Student: The target is the bacterial enamine deaminase RidA.

Target sequence: MTQRHTINPDGLFDSLQYGFSQAMMVEGGRRLLLSGQVGVDENEKTVEGGIGAQTVKALDNIDYLLKQAGGDLSHVVMLRIYIAEAARDDQRPITEALRRAFPSNPPPSSWIIVTGLSLPEWLIEIEAEAVLP

Starting minibinder: GEEEKKAMKAALEIIKERNLYYSDIIFDLGEKDDRTEEEEAEYKASKAINQALNKAYDAIYNALYN

Predicted starting complex, target first:
């Protein structure tokens, strides 16, 4: 039996407007831990269109992985988002992508600026944890 | 049964669509520096509706997998 719910108390800032919840309680289920995903296709070619396109592609790769395990994005319970320094001032497309990918009860997330990712053209990497029923 | 699970999944999709609808309103109004009284009321109401929809989503999601 799998149970979960988000927790967004009034005593913390309104993170939902930025596409994430303050906490998610999870009981039971099967944990799926995903490698961080970047905005590349199956041939390791980085998509064009900057951090917005790379965010959408990274989330699509996460969804694709989840589908291999019988899930989808709705099963994500935590995100860690690593943003290259070069894109520090261009984070609004990330919020827009998260709102579309997780319209209800978005997972909690951390957004961390890093000096860079493994290749210089990679502007974002998204590490996900999911719980399947 | 199978029909009940299909109905619950359909309800979850309806809630997601309404969450996105209010999320767009909240995002647009949240970007404004100076909201009118009417805009401030809409902003607060949309946030409250969005939270109610999130609670409904959790309830149906948990029922689907129990």
């Amino acid at each position: 039996m799998t149970q979960r719910h988000t927790i967004n108390p009034d005593g913390l800032f309104d993170s939902l407007q930025y596409g994430f919840s303050q906490a998610m309680m999870v009981e039971g289920g099967r944990r799926l831990l995903l490698s961080g995903q970047v905005g590349v296709d199956e041939n390791e070619k980085t998509v064009e269109g900057g951090i917005g396109a790379q965010t959408v592609k990274a989330l699509d790769n996460i969804d694709y992985l989840l589908k291999q395990a019988g899930g989808d994005l709705s099963h994500v319970v935590m995100l860690r988002i690593y943003i290259a320094e070069a894109a520090r001032d261009d984070q609004r497309p990330i919020t827009e992508a998260l709102r579309r990918a997780f319209p209800s009860n978005p997972p909690p997330s951390s957004w961390i600026i890093v000096t860079g990712l493994s290749l210089p053209e990679w502007l974002i990497e998204i590490e996900a944890e999911a719980v399947l029923p | 049964g199978e029909e009940e699970k299909k109905a619950m999944k359909a309800a979850l999709e309806i809630i997601k669509e309404r969450n996105l609808y209010y999320s767009d309103i909240i995002f647009d109004l949240g970007e404004k520096d100076d909201r009118t009284e009417e805009e401030e009321a809409e902003y607060k109401a949309s946030k409250a509706i969005n939270q109610a929809l999130n609670k409904a989503y959790d309830a149906i999601y948990n029922a689907l997998y129990n």

Tutor: All effects on binding are predictions drawn from computer-generated structures, with nothing measured.

Student: Are the binder mutations Asp24 to Glu and Asp58 to Leu likely to reinforce the interaction?

Tutor: No, they likely undermine it severely, and the binder cannot be placed reliably. Asp24 forms a salt bridge with target Arg99, while Asp58 hydrogen-bonds to target Asn105 and the Thr6 backbone. Leucine's side chain cannot make those bonds, though either mutation could be responsible.

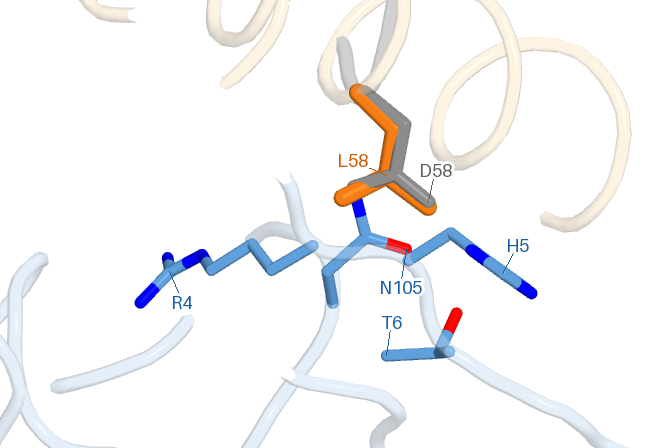
Asp58 to Leu overlaid on the baseline pose, with the old side chain gray, the new orange, and target residues including Thr6 and Asn105 blue. In every panel, a dashed line is a polar contact in that particular model; the discussion ignores those that don't recur across predictions.

Student: Is the variant with Lys16 to Ala and Tyr65 to Thr predicted to be the better binder?

Tutor: No, it is predicted to be comparable, so the starting design remains the baseline. The smaller side chains still meet target Pro103 and Pro133, respectively, suggesting that neither contact needs much bulk.

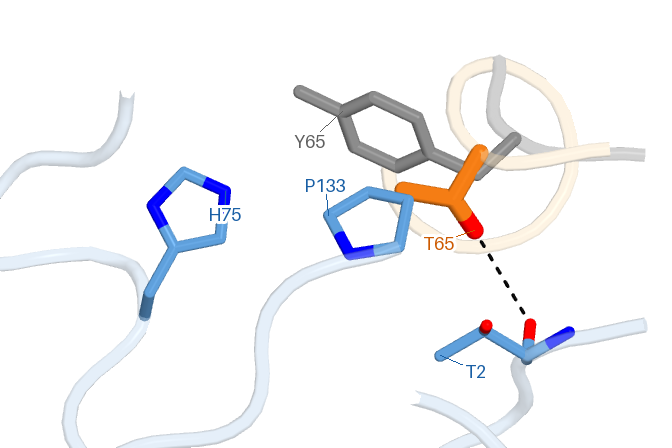
Tyr65 to Thr, near target Thr2, His75 and Pro133.

Student: Do Asp24 to Glu, Gln51 to Ser and Asn54 to Ile weaken the interaction?

Tutor: Yes, the predicted interaction weakens. Glu24 keeps the bridge to target Arg99, but Ser51 loses target Leu16. Ile54 reaches that leucine while giving up Asn54's hydrogen bonds to target Asn105. The added packing may not repay those losses.

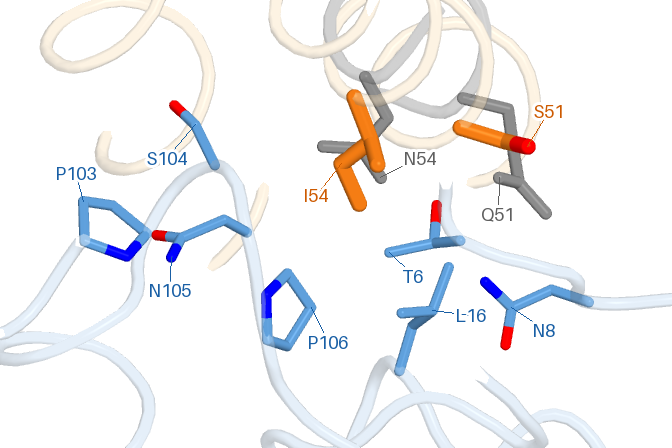
Asn54 to Ile and Gln51 to Ser, near target Leu16 and Asn105.

Student: I need a binder at least as good as the baseline. Does Asn54 to Phe with Asp58 to Glu clear that bar?

Tutor: Yes, it is predicted to match the baseline, without replacing it. Phe54 trades some hydrogen bonding to target Asn105 for contact with target Leu16 and Pro106. Glu58 bonds to the target's His5 and Thr6 backbone. Gains and losses may cancel.

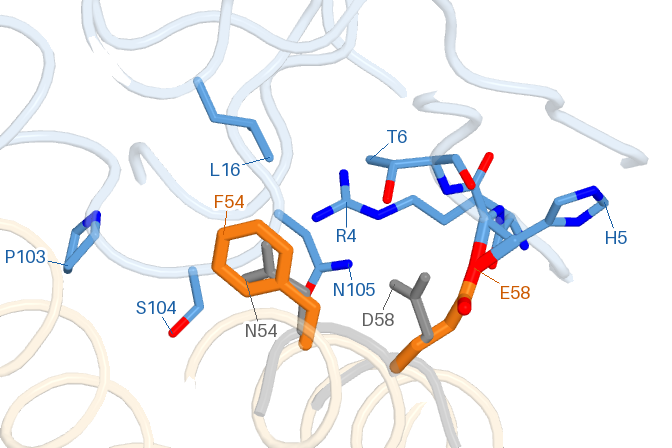
Asn54 to Phe and Asp58 to Glu, near target His5, Thr6, Leu16 and Asn105.

Student: Hypothetically, would Lys47 to Arg with Tyr57 to Met make binding worse or better?

Tutor: Far worse, by prediction, with no trustworthy bound arrangement. In the baseline, Lys47 pairs with target Asp14 and Tyr57 rests against target Ser104. Arginine keeps the charge and methionine lacks the ring, but their effects cannot be separated.

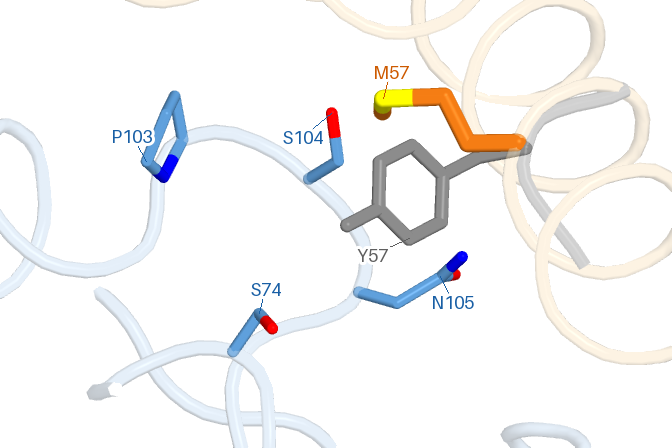
Tyr57 to Met overlaid on the baseline pose, near target Ser104 and Asn105.

Student: Is Met8 to Leu likely to reinforce the interaction?

Tutor: No, it likely leaves it as is. Neither side chain makes lasting contact with the target, and Met8 stays.

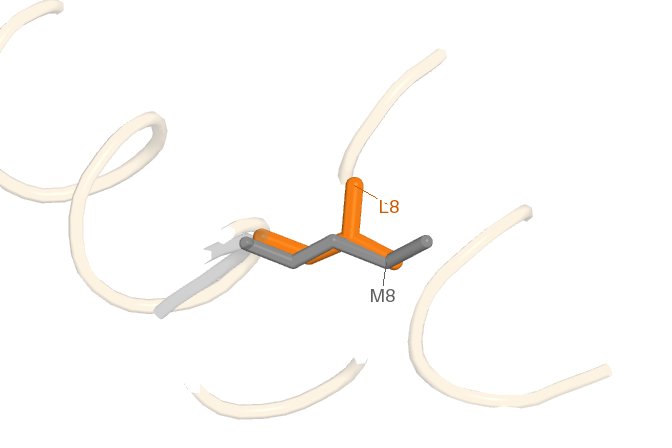
Met8 to Leu, with no target residue close enough to draw.

Student: Is the Asn62 to Arg variant predicted to bind better?

Tutor: No, it is predicted to bind worse. Asn62 lies against target Gln3 and hydrogen-bonds to the target's Arg4 backbone. Arginine only grazes Arg4, perhaps being too long for that bond or repelled by the like charge.

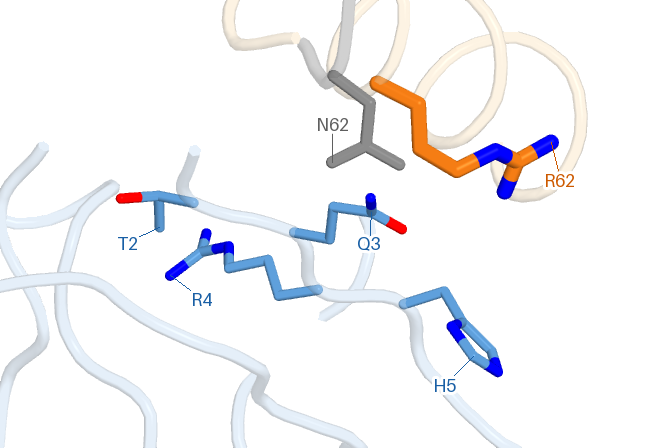
Asn62 to Arg, near target Gln3 and Arg4.

Student: Do Asn19 to Leu and Asn62 to Asp weaken the interaction?

Tutor: Yes, predicted binding falls sharply, and no dependable complex emerges. Asn19 hydrogen-bonds to target Ser104, and Asn62 to the target's Arg4 backbone, so replacing these amides may loosen both binder helices.

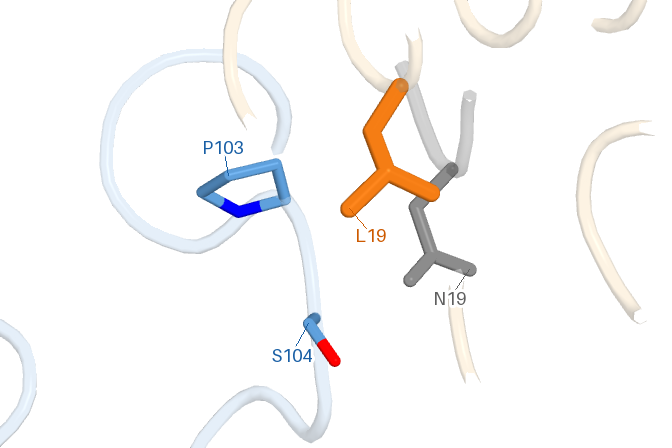
Asn19 to Leu, near target Pro103 and Ser104.

Student: Does Gln51 to Arg with Tyr61 to Leu at least match the baseline?

Tutor: Yes, it is predicted to surpass it, and becomes the new baseline. Arg51 keeps glutamine's contact with target Leu16, adding a salt bridge to target Asp14 and a hydrogen bond to the target's Asn8 backbone. Leu61, like tyrosine, meets target Arg4. Arginine's reach and charge plausibly help, though neither mutation is tested alone.

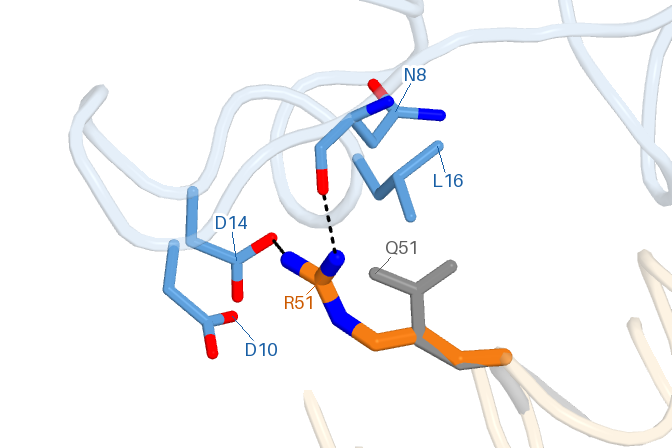
Gln51 to Arg, near target Asn8, Asp10, Asp14 and Leu16.

Student: Would Leu61 to Phe make binding worse or better?

Tutor: Neither, by prediction, so Leu61 stays. The ring keeps contact with target Arg4 and adds target Ser74, while binder Asp58 loses its bond to the target's Thr6 backbone, possibly an even trade.

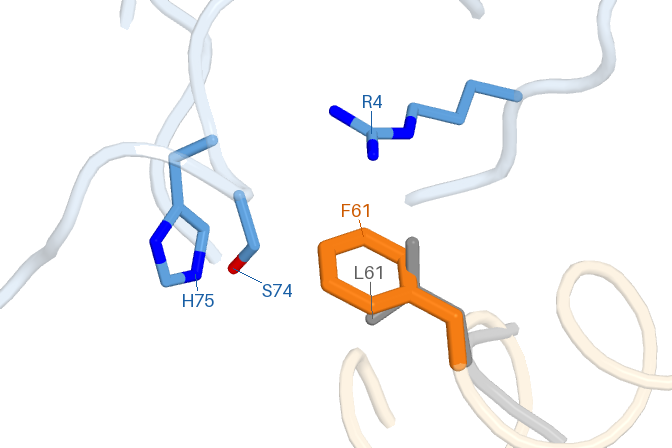
Leu61 to Phe, near target Arg4, Ser74 and His75.

Student: Is Asp58 to Tyr likely to reinforce the interaction?

Tutor: No, it likely undermines it badly. Tyrosine touches target Arg4, His5, Thr6 and Asn105 but makes none of aspartate's hydrogen bonds. This stretch of target backbone seems to favor a carboxylate over a bulky ring.

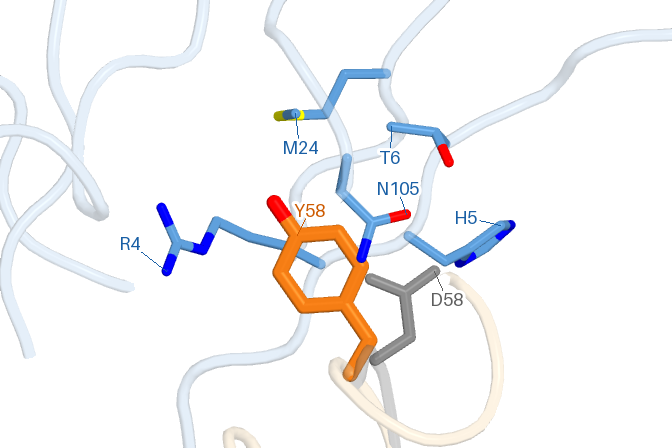
Asp58 to Tyr, near target Arg4, His5, Thr6 and Asn105.

Student: Is the variant with Ile26 to His, Phe27 to Leu and Asp58 to Asn predicted to bind better?

Tutor: No, it is predicted to bind worse. Position 26 makes only marginal contact either way. Leu27 loses most of phenylalanine's packing against the target helix bearing Arg92 and Arg99, and Asn58 bonds to the target backbone at Arg4 instead of Thr6. Either change could matter.

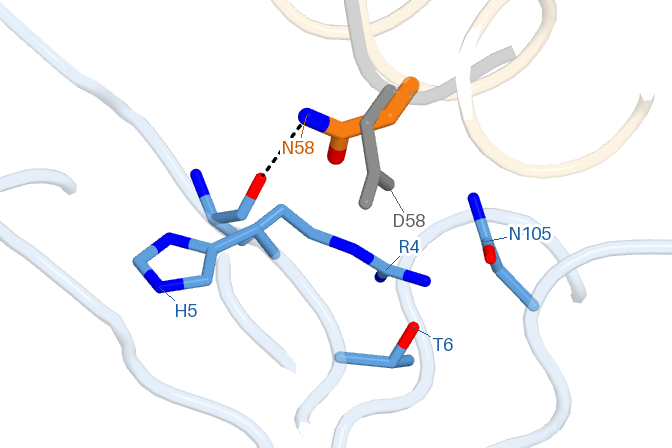
Asp58 to Asn, near target Arg4, His5 and Thr6.

Student: Does Asn62 to Asp alone weaken the interaction?

Tutor: Yes, the modelled interaction weakens. Asp62 only brushes target Gln3 and loses the bond to the target's Arg4 backbone. Asparagine's side chain can donate a hydrogen bond and aspartate's cannot, which may explain it.

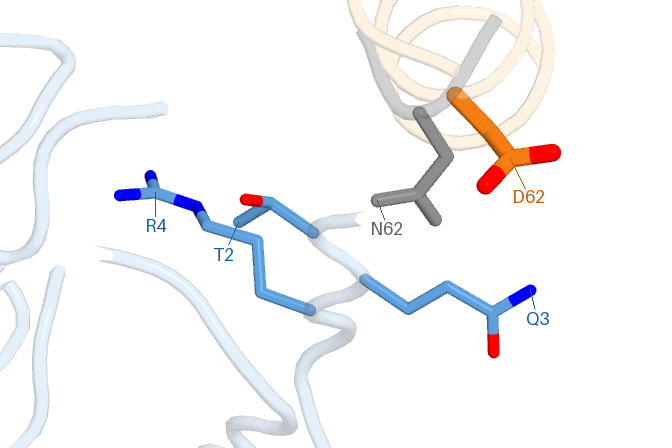
Asn62 to Asp, near target Thr2, Gln3 and Arg4.

Student: Does Leu20 to Phe with Asn66 to Leu clear the baseline's bar?

Tutor: No, it is predicted to fall far short. Phe20 keeps leucine's contact with target Arg100 and adds target Arg99 and Pro103. Leu66 meets target Thr2, whereas asparagine skims target Met1. These contacts do not explain the drop.

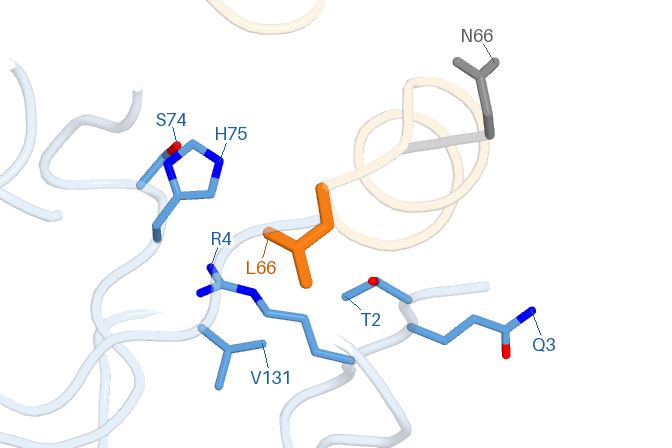
Asn66 to Leu near target Thr2 and Gln3, with the baseline binder overlaid on the new pose.

Student: Would Asp58 to Glu alone make binding worse or better?

Tutor: Better, by prediction, and it joins the baseline. Glutamate keeps the bond to the target's Thr6 backbone and exchanges the one to target Asn105 for the target's His5 backbone. Its extra length may seat the carboxylate better. In the earlier pairing, Phe54 or the different baseline may mask this benefit.

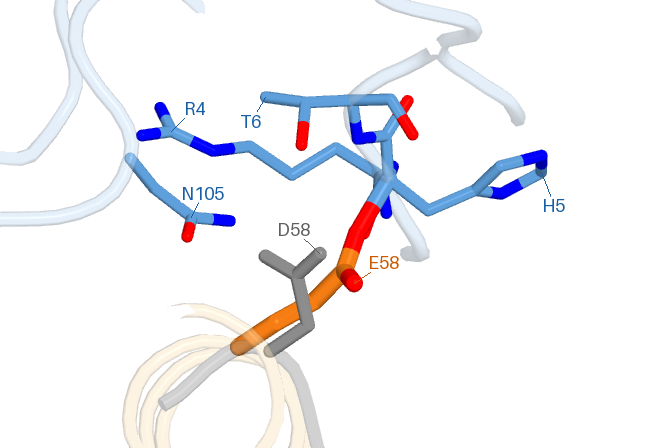
Asp58 to Glu, near target His5, Thr6 and Asn105.

Student: Are Phe27 to Glu, Arg51 to His and Tyr57 to Val likely to reinforce the interaction?

Tutor: No, they likely undermine it greatly, leaving the binder's placement uncertain. In the baseline, Phe27 lies against target Arg92 and Arg99, Arg51 bridges to target Asp10 and Asp14, and Tyr57 covers target Ser104 and Asn105. Losing both rings and the positive charge could disrupt all these patches.

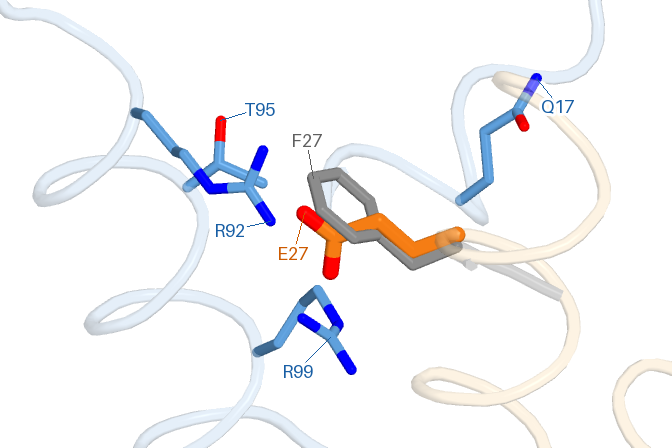
Phe27 to Glu overlaid on the baseline pose, near target Arg92, Thr95 and Arg99.

Student: Is the variant with Tyr57 to Glu and Glu58 to Asp predicted to bind better?

Tutor: No, it is predicted to be far worse, with no credible docking. Asp58 supports a bound complex in earlier baselines, so suspicion falls on replacing the ring beside target Ser104 and Asn105 with a charge.

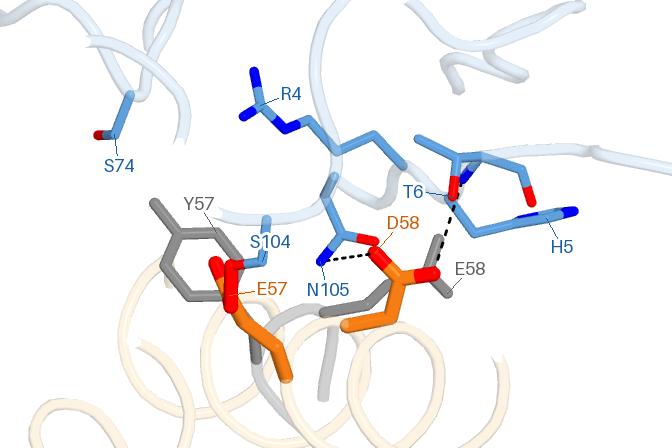
Glu58 to Asp and Tyr57 to Glu, near target His5, Thr6, Ser104 and Asn105.

Student: Do Asn50 to Phe, Leu61 to Phe and Tyr65 to Leu weaken the interaction?

Tutor: No, the predicted interaction tightens, and all three are kept. Phe50 reaches target Leu16, where asparagine has no stable contact, and Phe61 adds target Ser74. Leu65 retains target Thr2 and Pro133 but sheds tyrosine's other contacts. Since Phe61 alone is neutral on an earlier baseline, covering hydrophobic Leu16 is a plausible but unproven source of the gain.

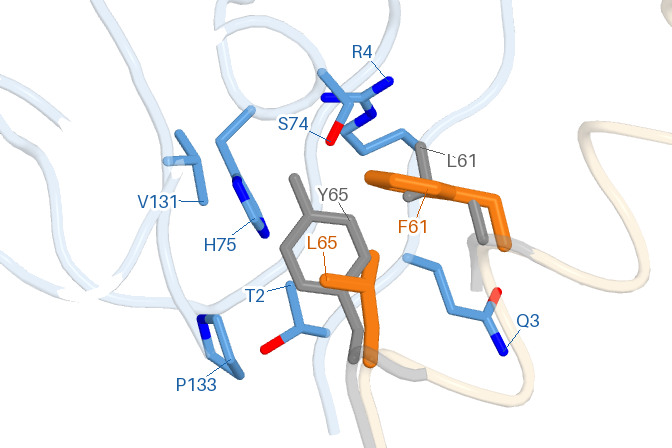
Tyr65 to Leu and Leu61 to Phe, near target Thr2, Arg4, Ser74 and Pro133.

Student: Does the variant with Lys16 to Trp, Phe27 to Asp and Leu65 to Gln at least match the baseline?

Tutor: No, it is predicted to fall far short, without a reliable binding position. The baseline's Lys16 and Leu65 touch target Pro103 and Pro133, respectively, and Phe27 lies along target Arg92, Thr95 and Arg99. Those arginines may favor a ring over an acid here, though the other mutations could contribute.

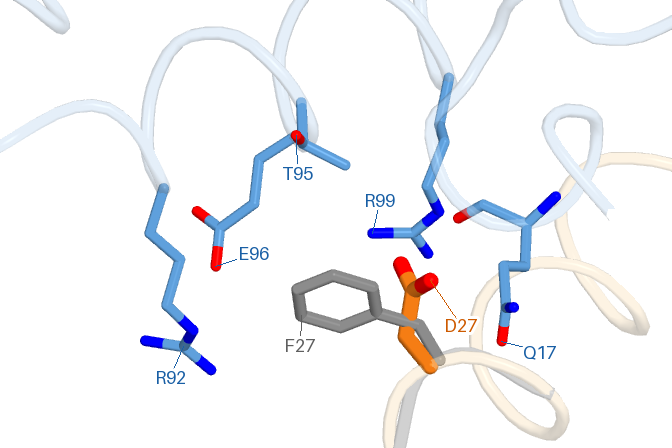
Phe27 to Asp overlaid on the baseline pose, near target Arg92, Thr95 and Arg99.

Student: Which design comes out best overall?

Tutor: The one carrying Asn50 to Phe, Gln51 to Arg, Asp58 to Glu, Tyr61 to Phe and Tyr65 to Leu, all on the binder's second helix. It is predicted to bind far better than the start, with a confidently modelled interface.

Final sequence: GEEEKKAMKAALEIIKERNLYYSDIIFDLGEKDDRTEEEEAEYKASKAIFRALNKAYEAIFNALLN

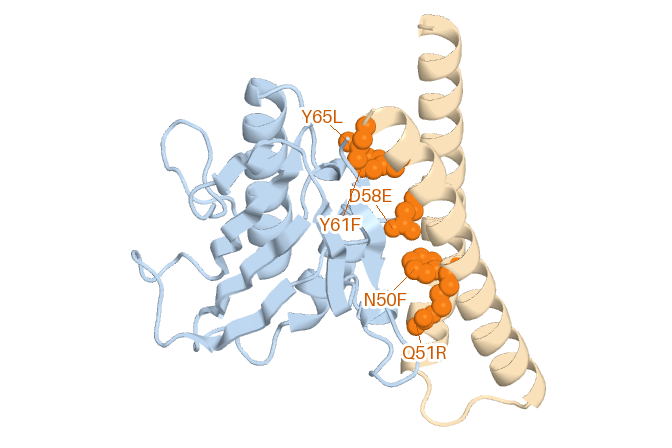
The final complex, with the target pale blue, the binder pale orange and the mutated side chains as orange spheres.

Student: What does this target want from a binder?

Tutor: The predictions most clearly favor hydrogen bonds from binder Glu58 and Asn62 to the backbone of the target's Arg4 to Thr6 strand. Single mutations argue against tyrosine at 58 and against arginine or aspartate at 62.

Combined mutations give less certain support to binder Arg51 beside target Asp14, Phe50 on target Leu16, Phe27 along target Arg92 and Arg99, and Tyr57 against target Ser104 and Asn105. Binder Asn19 and Asn54 hydrogen-bond to that same loop, while Asp24, Glu31 and Lys47 supply salt bridges. Binder positions 61 and 65 accept several side chains.

The predictions favor keeping the rings at 27 and 57, since every variant replacing either fares worse, and avoiding bulk for its own sake, since extra contact does not reliably improve predicted binding.